A lysine on one helix of the CRISPR-associated endoribonuclease Cas2 stood out at this site: three aspartates and a tyrosine of the starting antibody Fv converged on it. Around it lay more basic side chains, a patch of aromatic and aliphatic ones, and a loop bearing two asparagines.

Target: MPFRLEDKYLILLIFFDLPTKTKYEKRIATKFRNHLLKDGFFMIQFSVYARISKNYALLEKHINRINKYLPNNGSVKTLIINKEQYNSMKELINTEEYNFEKCYRNSNQILYL

Starting Fv: VH: EVQLQESGAELMKPGASVKISCKATGYTGIYAYYEWIKQRPGHSLEWIGEIDLLDGDTYYNEKVKGKVTFTADASSNTAYMQLSSLTSEDSAVYYCARRDSTDVYWGQGTTLTVSS VL: DIELTQSPATLSVTPGDSVSLSCRASQSVDNFLHWYQQKSHESPRLLIKYANTLESGIPSRFSGSGSGTDFTLSINSVETEDFGVYFCQQTKSDTDTFGGGTKLDIK

In silico complex, binder last:
């Protein structure tokens, strides 16, 4: 089914599980997370990040950048969803200290979903 | 196989500066730290610090504040250590070591002699 | 800085003896403690990583034990090529430290 231009907003979700036992592993994990933040991802919960994109071509560029700074060890997975799917996410529990999307909105980062 | 090649022995006068290099070959990843270790004759190993090859982040032993500067060239897999205002206390063998999450590789050492 | 204290400073033995070298940390380094051998005019050689993992190519007569603050390097039946200086290193903190060394001499 074709989407209208405004319905074509896409969200790139990234999920990761990286080793953090040694000080070097901890530093690598922190640098990976910082690369995601610098590339415009925002955290929705620990080890789960999201990036809003206007189209698949921009998503491909973001994936290509992620590939350039992947850690040598661990697991990194991506999933592309549309805005409707993202907005359908249910918060079964979300205590105040775990509300990371609130922090993102309040930091003057660009986009609301 | 990863191999480290340090620059050759140096004979220097007090007050001068010297730059020691450490080049890695056979490397396959981007996340690595170059460590620098000093050893005076008859003494233990002294950790000087390390530099992250990827972004240039440095970690120095506080005891070498103002004496040592690390740089790195990721494109050539080469780390550098510059020693300034040399004194006889700087006469030592200087080792480089390259560390990733699982392995460490040592250079053969660079002998620095500072004499008046 | 985490201080590493090695003892004894010197250990004189006859080939065939079994020995234990001690490394004590001023605070816990978990298992981020490594053992090196250094012979005269050579680079340090990694023997044991992460307290008890034998490095590839190192003879099985070498073993490591301990965690937290107290660590031991054991050499079962010392051979003539084993004489030299042994160092421990911690990599728990952002500032690495080495012990003062234990010299293993022939008696």
């Amino acid at each position: 089914m074709p989407f209208r231009l405004e319905d074509k907003y896409l969200i790139l979700l990234i999920f990761f599980d990286l080793p953090t036992k040694t000080k070097y592993e901890k530093r690598i994990a922190t640098k990976f997370r910082n690369h995601l933040l610098k590339d415009g991802f925002f955290m929705i919960q620990f080890s789960v990040y999201a990036r809003i994109s206007k189209n698949y071509a921009l998503l491909e560029k973001h994936i290509n950048r992620i590939n350039k700074y992947l850690p040598n060890n661990g697991s990194v997975k991506t999933l592309i969803i549309n805005k409707e799917q993202y907005n359908s996410m249910k918060e079964l529990i979300n205590t105040e200290e775990y509300n990371f999307e609130k922090c993102y909105r309040n930091s003057n980062q660009i986009l609301y979903l | 196989e990863v191999q480290l090649q340090e620059s050759g022995a140096e004979l220097m006068k007090p007050g001068a500066s010297v730059k020691i290099s450490c080049k890695a070959t056979g490397y396959t990843g981007i996340y690595a730290y170059y460590e620098w270790i000093k050893q005076r004759p008859g003494h233990s190993l002294e950790w000087i610090g390390e530099i992250d090859l990827l972004d240039g982040d440095t970690y120095y032993n506080e005891k070498v504040k103002g004496k040592v500067t690390f740089t790195a060239d990721a494109s050539s897999n080469t780390a550098y250590m510059q020693l300034s205002s040399l004194t006889s206390e700087d006469s030592a063998v200087y080792y480089c070591a390259r560390r990733d999450s699982t392995d460490v590789y040592w250079g053969q050492g660079t002998t620095l002699t500072v004499s008046s | 800085d985490i201080e590493l204290t090695q003892s004894p400073a010197t250990l004189s033995v006859t080939p065939g003896d079994s020995v234990s070298l001690s490394c004590r940390a001023s605070q816990s380094v978990d298992n981020f403690l490594h053992w090196y051998q250094q012979k005269s005019h050579e680079s340090p050689r990694l023997l044991i990583k992460y307290a008890n993992t034998l490095e590839s190519g190192i003879p099985s007569r070498f073993s490591g034990s301990g965690s937290g603050t107290d660590f031991t390097l054991s050499i079962n039946s010392v051979e003539t090529e084993d004489f030299g200086v042994y160092f421990c290193q911690q990599t728990k903190s952002d500032t690495d430290t080495f012990g003062g060394g234990t010299k293993l001499d022939i008696k």

All structures and binding effects described here were computed, not measured. Binder residues carry H: or L: for the heavy or light chain, and target residues have no prefix. Numbering runs sequentially along each chain rather than by an antibody scheme. Each variant was made from, and compared with, the best design so far, called the parent.

## Variant 1: H:L54V

H:Leu54, in CDR-H2, only grazed His35. Shortening it to valine left predicted affinity about the same, and the parent was retained. The valine made no lasting target contact, while H:Asp52 gained packing against Lys31. The leucine had probably contributed little.

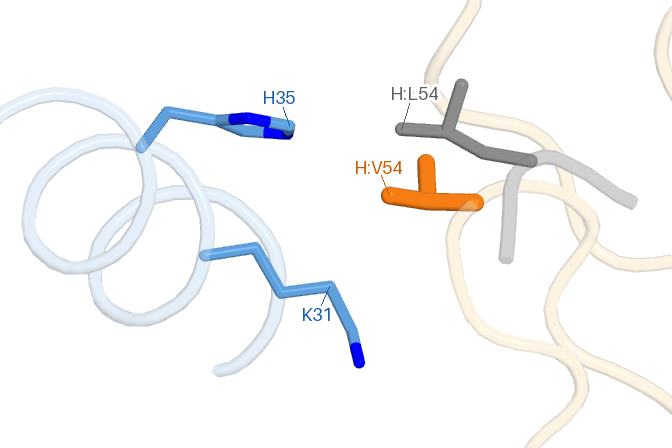
H:L54V beside Lys31 and His35, with the old side chain in gray, the new one in orange and target residues in blue. These views use one predicted model apiece and draw its polar contacts as dashes; the text counts only contacts that most of the models share.

## Variant 2: H:I30V/H:Y33R

In CDR-H1, H:Ile30 rested against Tyr69, while H:Tyr33 lay against Tyr24 and Arg27 and hydrogen-bonded to Lys31. The variant came out behind in the prediction and was dropped. It could not be placed reliably on the target, so its contacts were unknown. An arginine near Arg27 and Lys31 could have been repelled, though neither replacement was tested alone.

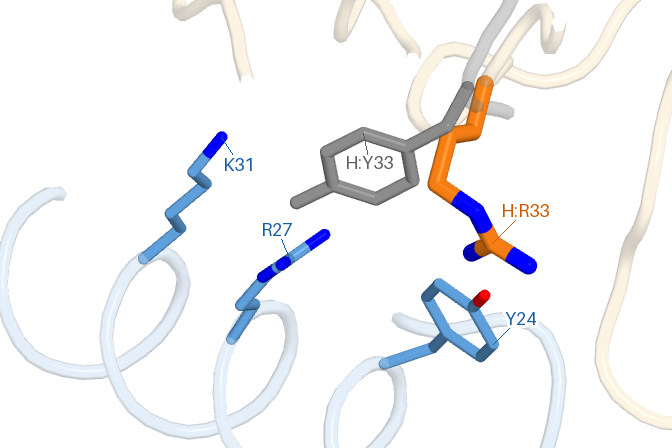
H:Y33R with Tyr24, Arg27 and Lys31.

## Variant 3: H:E50P/H:D57P/L:Y50L

H:Glu50 formed salt bridges with Lys23 and Arg27, and both touched and hydrogen-bonded to Tyr24. H:Asp57 paired with Lys31, and L:Tyr50 leaned on Thr22. Predicted affinity fell, so the parent stayed. No dependable binding geometry emerged, but the prolines removed two acids facing a basic surface and may also have distorted CDR-H2.

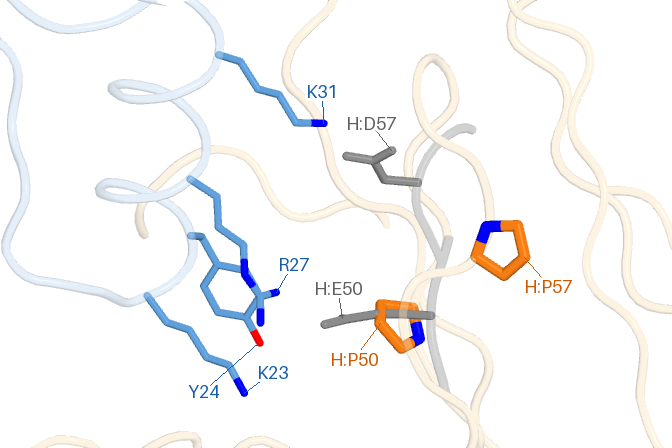
H:E50P/H:D57P with Lys23, Tyr24, Arg27 and Lys31.

## Variant 4: H:Y33W/H:E50K/H:Y59N

All three original residues met Arg27, the tyrosines by packing and the glutamate through a salt bridge. Replacing them was predicted to destabilize the complex severely, and the set was discarded. The modelled arrangement was too uncertain to read. A lysine facing Lys23 and Arg27 was a plausible liability, as were the bulkier tryptophan and the loss of the H:Tyr59 ring.

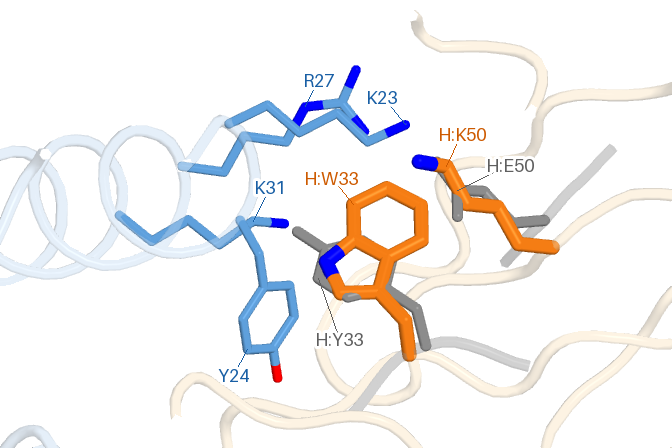
H:Y33W/H:E50K near Lys23, Tyr24, Arg27 and Lys31.

## Variant 5: H:Y31A/H:R99Y

H:Tyr31 nestled among Ile28, Tyr69 and Pro71 and hydrogen-bonded to the Tyr69 backbone, while H:Arg99 of CDR-H3 lay against Tyr24. This pair finished far behind the parent in the prediction and gave no trustworthy structure. Alanine could hardly have filled the ring's space, although the replacement at H:99 may have shared the blame.

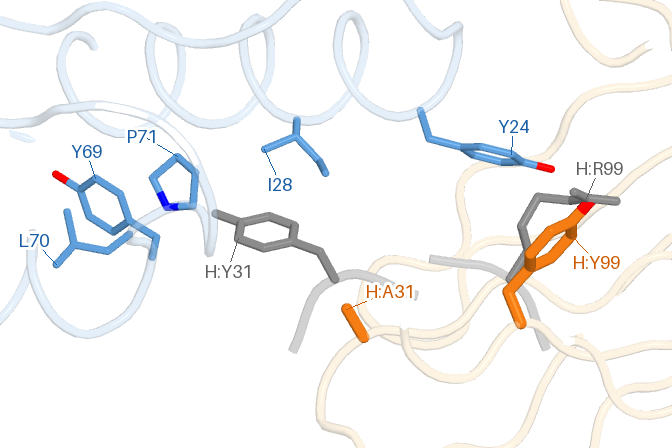
H:Y31A/H:R99Y with Tyr24, Ile28, Tyr69 and Pro71.

## Variant 6: H:D57E

H:Asp57 was one of the three CDR-H2 aspartates salt-bridged to Lys31. With glutamate there, predicted affinity rose, and the variant became the parent. The same bridge persisted, so the contacts alone did not explain the gain. The extra methylene perhaps let the carboxylate reach the lysine with less strain.

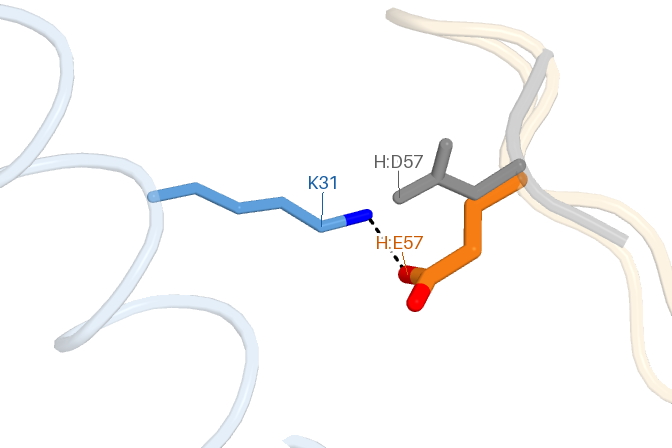
H:D57E beside Lys31.

## Variant 7: H:S101E

H:Ser101, in CDR-H3, made only glancing contact with Glu25 and Asn73. Glutamate came out about level in the prediction and was not adopted. It reached Ile28 and Asn72 and hydrogen-bonded to the Asn72 backbone. The cost of stripping water from a charge, or of bringing it near Glu25, may have cancelled those gains.

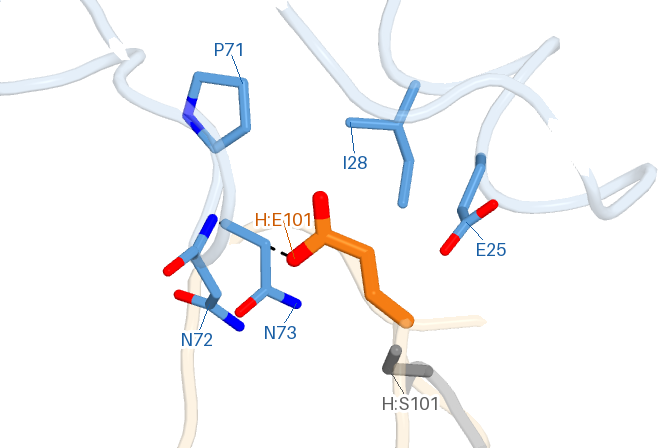
H:S101E with Glu25, Ile28, Asn72 and Asn73.

## Variant 8: H:Y31F

In this parent, H:Tyr31 contacted Ile28, Tyr69, Leu70 and Pro71 and still bonded to the Tyr69 backbone. Removing its hydroxyl lowered predicted affinity, so tyrosine stayed. Phenylalanine kept the packing but lost the hydrogen bond, the likely cause of the decline. New contacts from H:Leu54 to Tyr69 and from H:Ser101 to Asn72 did not make up for it.

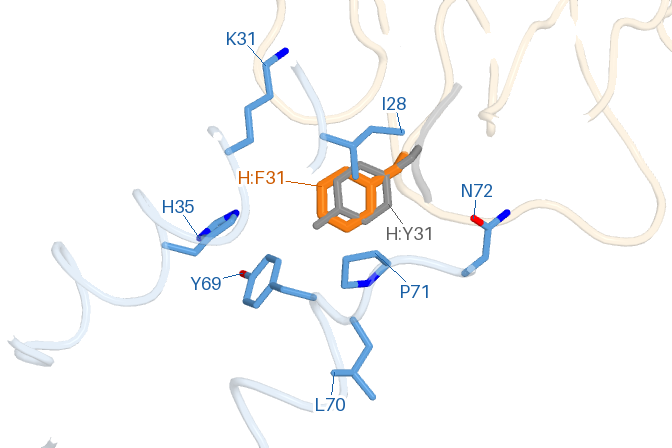
H:Y31F among Ile28, Tyr69, Leu70 and Pro71.

## Variant 9: H:Y33P/H:R99P/L:F32L

H:Tyr33 spanned Tyr24, Arg27 and Lys31, H:Arg99 also touched Tyr24, and L:Phe32 covered Lys21 and Thr22. Predicted affinity fell steeply, and nothing was carried forward. The complex could not be modelled with confidence. Proline restricts the backbone and lacks an amide hydrogen, so two heavy-chain loops may have lost their shape as well as their contacts.

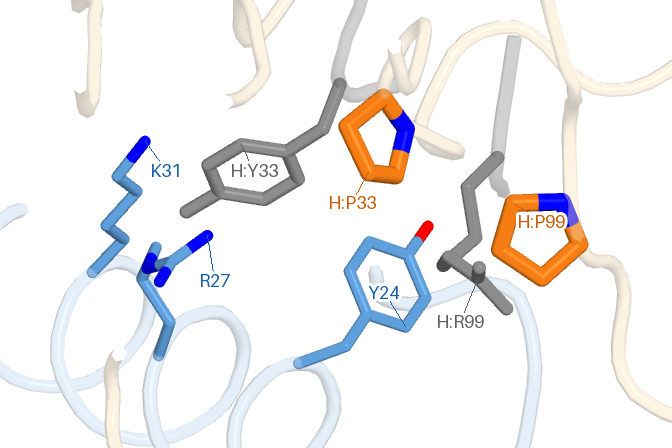
H:Y33P/H:R99P with Tyr24, Arg27 and Lys31.

## Variant 10: H:D52E/L:D94L

H:Asp52 was salt-bridged to Lys31, and L:Asp94 of CDR-L3 to Arg27. Together the replacements were predicted to destabilize the complex greatly, leaving the parent in place. H:Glu52 kept its bridge and packed against Lys31, whereas L:Leu94 offered only a backbone hydrogen bond to Lys23. Losing the Arg27 pairing seemed the likelier cause, but crowding around Lys31 could not be excluded.

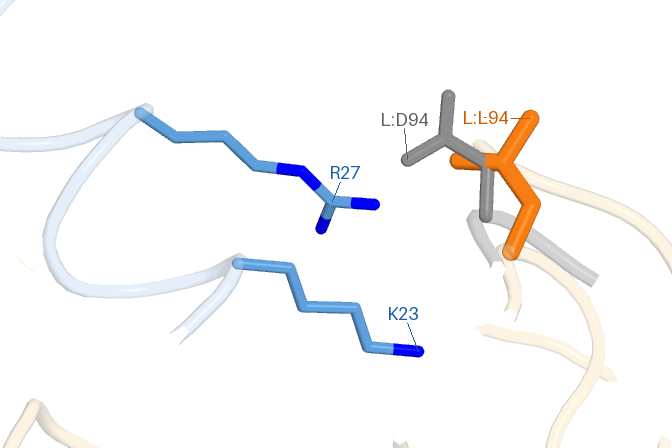
L:D94L beside Lys23 and Arg27.

## Variant 11: H:Y33M/H:D100N

H:Tyr33 packed against Tyr24 and Arg27 and bonded to Lys31, while H:Asp100 scarcely reached Asn72. The prediction put this variant behind, and it was set aside. Methionine held only Tyr24, which H:Asn100 merely brushed. H:Glu50 also let go of Tyr24, and H:Tyr59 lost a hydrogen bond to Arg27. The ring may have helped organize its neighbors, though the two replacements were not separated.

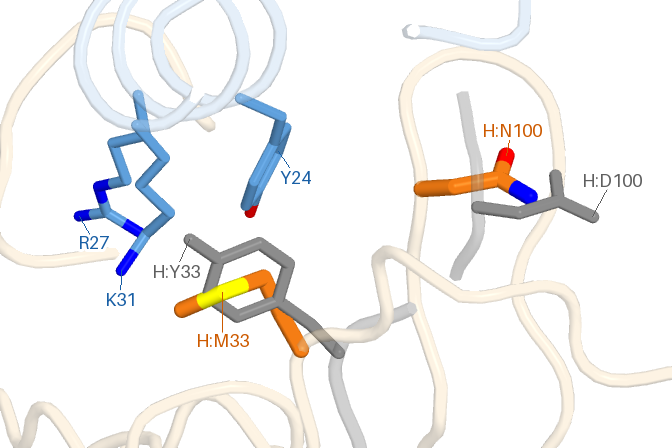
H:Y33M/H:D100N near Tyr24, Arg27 and Lys31.

## Variant 12: H:E50D/L:F32A

H:Glu50 engaged Tyr24 and Arg27, and L:Phe32 sat on Lys21 and Thr22. Predicted affinity hardly moved, so the parent remained. H:Asp50 bridged both Lys23 and Arg27 and bonded to Tyr24, while L:Ala32 was almost out of reach of the target. H:Glu35 picked up Tyr24 and H:Tyr31 met Lys31, but Arg27 lost its bonds to H:Tyr59 and L:Asp94, and Lys23 its bond to L:Ser93. Gains and losses apparently balanced.

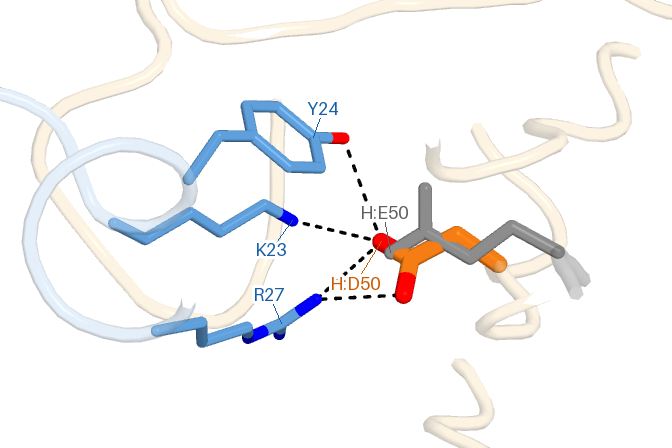
H:E50D with Lys23, Tyr24 and Arg27.

## Variant 13: H:Y31F/H:Y33M/L:D94E

Besides their packing, H:Tyr31 and H:Tyr33 hydrogen-bonded to the Tyr69 backbone and Lys31, respectively, and L:Asp94 paired with Arg27. The combination trailed the parent in the prediction and was dropped. L:Glu94 preserved the salt bridge, but both hydrogen bonds vanished, methionine only skimmed Tyr24 and Arg27, and H:Glu50 lost Tyr24. H:Y31F had already been unfavorable alone, and methionine may have added to the cost.

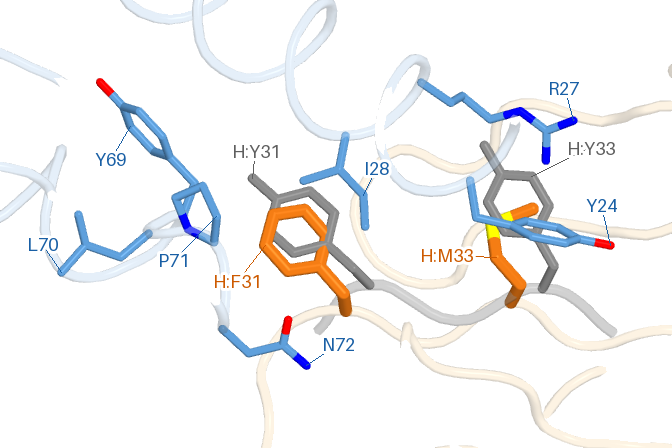
H:Y31F/H:Y33M with Tyr24, Arg27, Ile28 and Tyr69.

## Variant 14: L:Y50N

L:Tyr50, in CDR-L2, touched only Thr22. Asparagine was predicted neither to stabilize nor to destabilize the complex appreciably, and was not kept. It had no persistent contact with the target, suggesting that this bit of packing was dispensable.

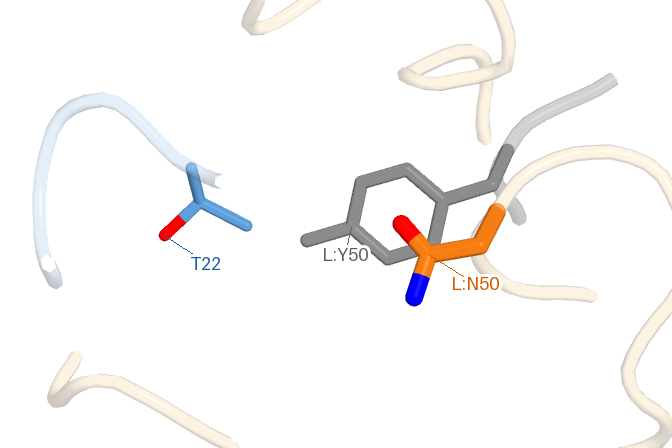
L:Y50N beside Thr22.

## Variant 15: H:Y33F/H:S101E/L:N31D

H:Tyr33 contacted Tyr24, Arg27 and Lys31, H:Ser101 grazed Glu25 and Asn73, and L:Asn31 of CDR-L1 had no stable partner on the target. This set came out ahead in the prediction and became the parent.

H:Phe33 lost the Lys31 hydrogen bond but packed against Tyr24, Arg27 and Ile28, while H:Glu50 released Tyr24. H:Glu101 lay against Ile28 and hydrogen-bonded to Asn72 and Asn73, and L:Asp31 formed a new salt bridge with Lys21. Since H:S101E alone had been neutral, that bridge was an attractive explanation, but no variant isolated it.

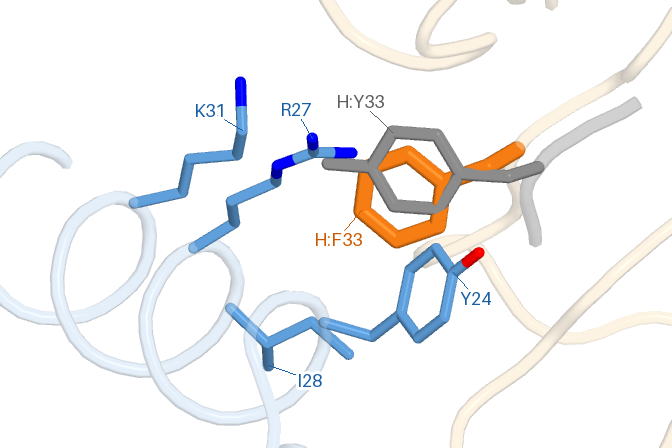
H:Y33F among Tyr24, Arg27, Ile28 and Lys31.

## Variant 16: L:F32E

The ring of L:Phe32 rested on Lys21 and Thr22. Predicted affinity rose with glutamate, which was carried forward. L:Glu32 still touched Thr22 and added a hydrogen bond to the Lys23 backbone. Elsewhere, H:Glu50 regained Tyr24 and H:Phe33 reached Lys31, while the hydrogen bonds from H:Tyr59 to Arg27 and H:Arg99 to Tyr24 disappeared. An acidic hydrogen-bond acceptor probably suited this lysine-rich stretch better than a nonpolar ring.

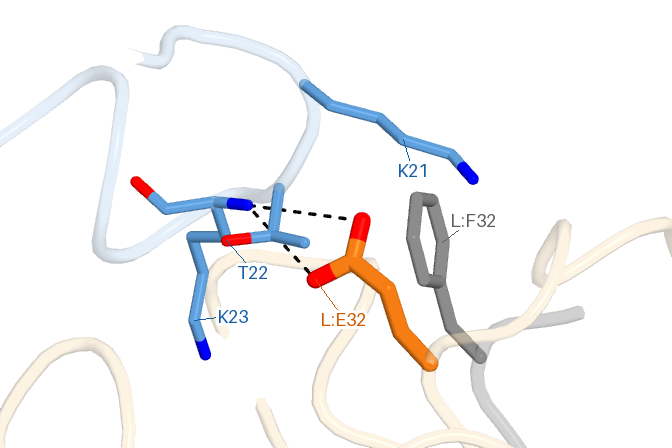
L:F32E with Lys21, Thr22 and Lys23.

## Variant 17: H:F33L

H:Phe33 now stretched across Tyr24, Arg27, Ile28 and Lys31. Leucine was predicted to destabilize the complex and was rejected. It reached only Tyr24. That tyrosine gained hydrogen bonds to H:Arg99 and L:Asp96 but lost H:Glu50, and the bridge from L:Asp94 to Arg27 broke. As with methionine, hydrophobicity seemed insufficient without a flat ring to cover the helix face.

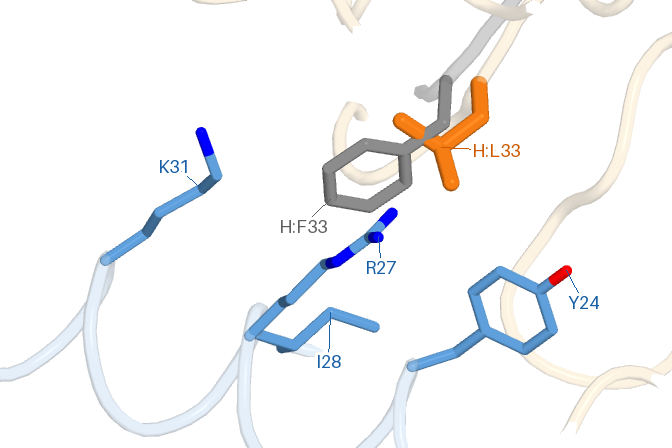
H:F33L near Tyr24, Arg27, Ile28 and Lys31.

## Variant 18: H:F33Y/H:L54V

H:Phe33 covered the same helix face, and H:Leu54 packed against His35 in this parent. The pair raised predicted affinity and was adopted. H:Tyr33 gave up Ile28, kept its other packing and restored the hydrogen bond to Lys31. H:Val54 just brushed His35, and L:Asp96 gained a bond to Tyr24. The earlier neutral result for H:L54V pointed toward the hydroxyl as the cause, although that test had used a different parent.

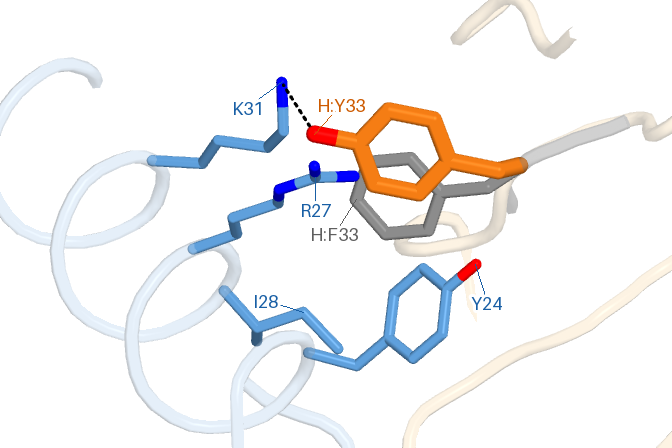
H:F33Y with Tyr24, Arg27, Ile28 and Lys31.

## The final design

Variant 18 was the best overall and came out far ahead of the start in the prediction, with a confidently modelled interface. Its net replacements were H:L54V/H:D57E/H:S101E/L:N31D/L:F32E, since H:33 had returned to tyrosine.

Final Fv: VH: EVQLQESGAELMKPGASVKISCKATGYTGIYAYYEWIKQRPGHSLEWIGEIDLVDGETYYNEKVKGKVTFTADASSNTAYMQLSSLTSEDSAVYYCARRDETDVYWGQGTTLTVSS VL: DIELTQSPATLSVTPGDSVSLSCRASQSVDDELHWYQQKSHESPRLLIKYANTLESGIPSRFSGSGSGTDFTLSINSVETEDFGVYFCQQTKSDTDTFGGGTKLDIK

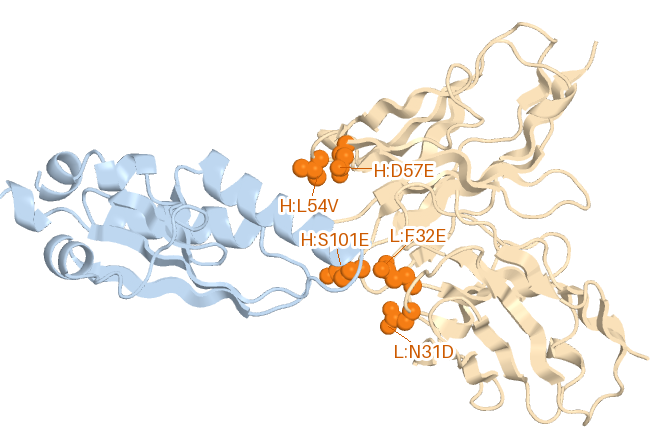
The final complex, with the target in pale blue, the binder in pale orange and side chains differing from the start as orange spheres.

## What the predictions favored

The predictions favored two CDR-H1 tyrosines flanked by acids. At H:31, the ring packed into the patch of Ile28, Tyr69, Leu70 and Pro71, and tyrosine, which bonded to the Tyr69 backbone, beat phenylalanine. At H:33, an aromatic ring across Tyr24, Arg27 and Lys31 was preferred, probably with a hydroxyl for the lysine.

Carboxylates matched the basic residues: H:Asp52, H:Asp55 and H:Glu57 at Lys31, H:Glu50 and L:Asp94 at Arg27, L:Asp96 at Lys23, and L:Asp31 at Lys21. Glutamates at H:57 and L:32 had the clearest support, each having improved the prediction alone. H:54, H:101 and L:50 tolerated the single replacements tried, so gaining or losing a contact did not always matter.

The predictions argued against removing the H:31 hydroxyl or making H:33 aliphatic. They also disfavored variants that put prolines in the contact loops, aimed positive charges at the basic helix or took an acid away from Arg27, although those changes were only ever tested alongside others.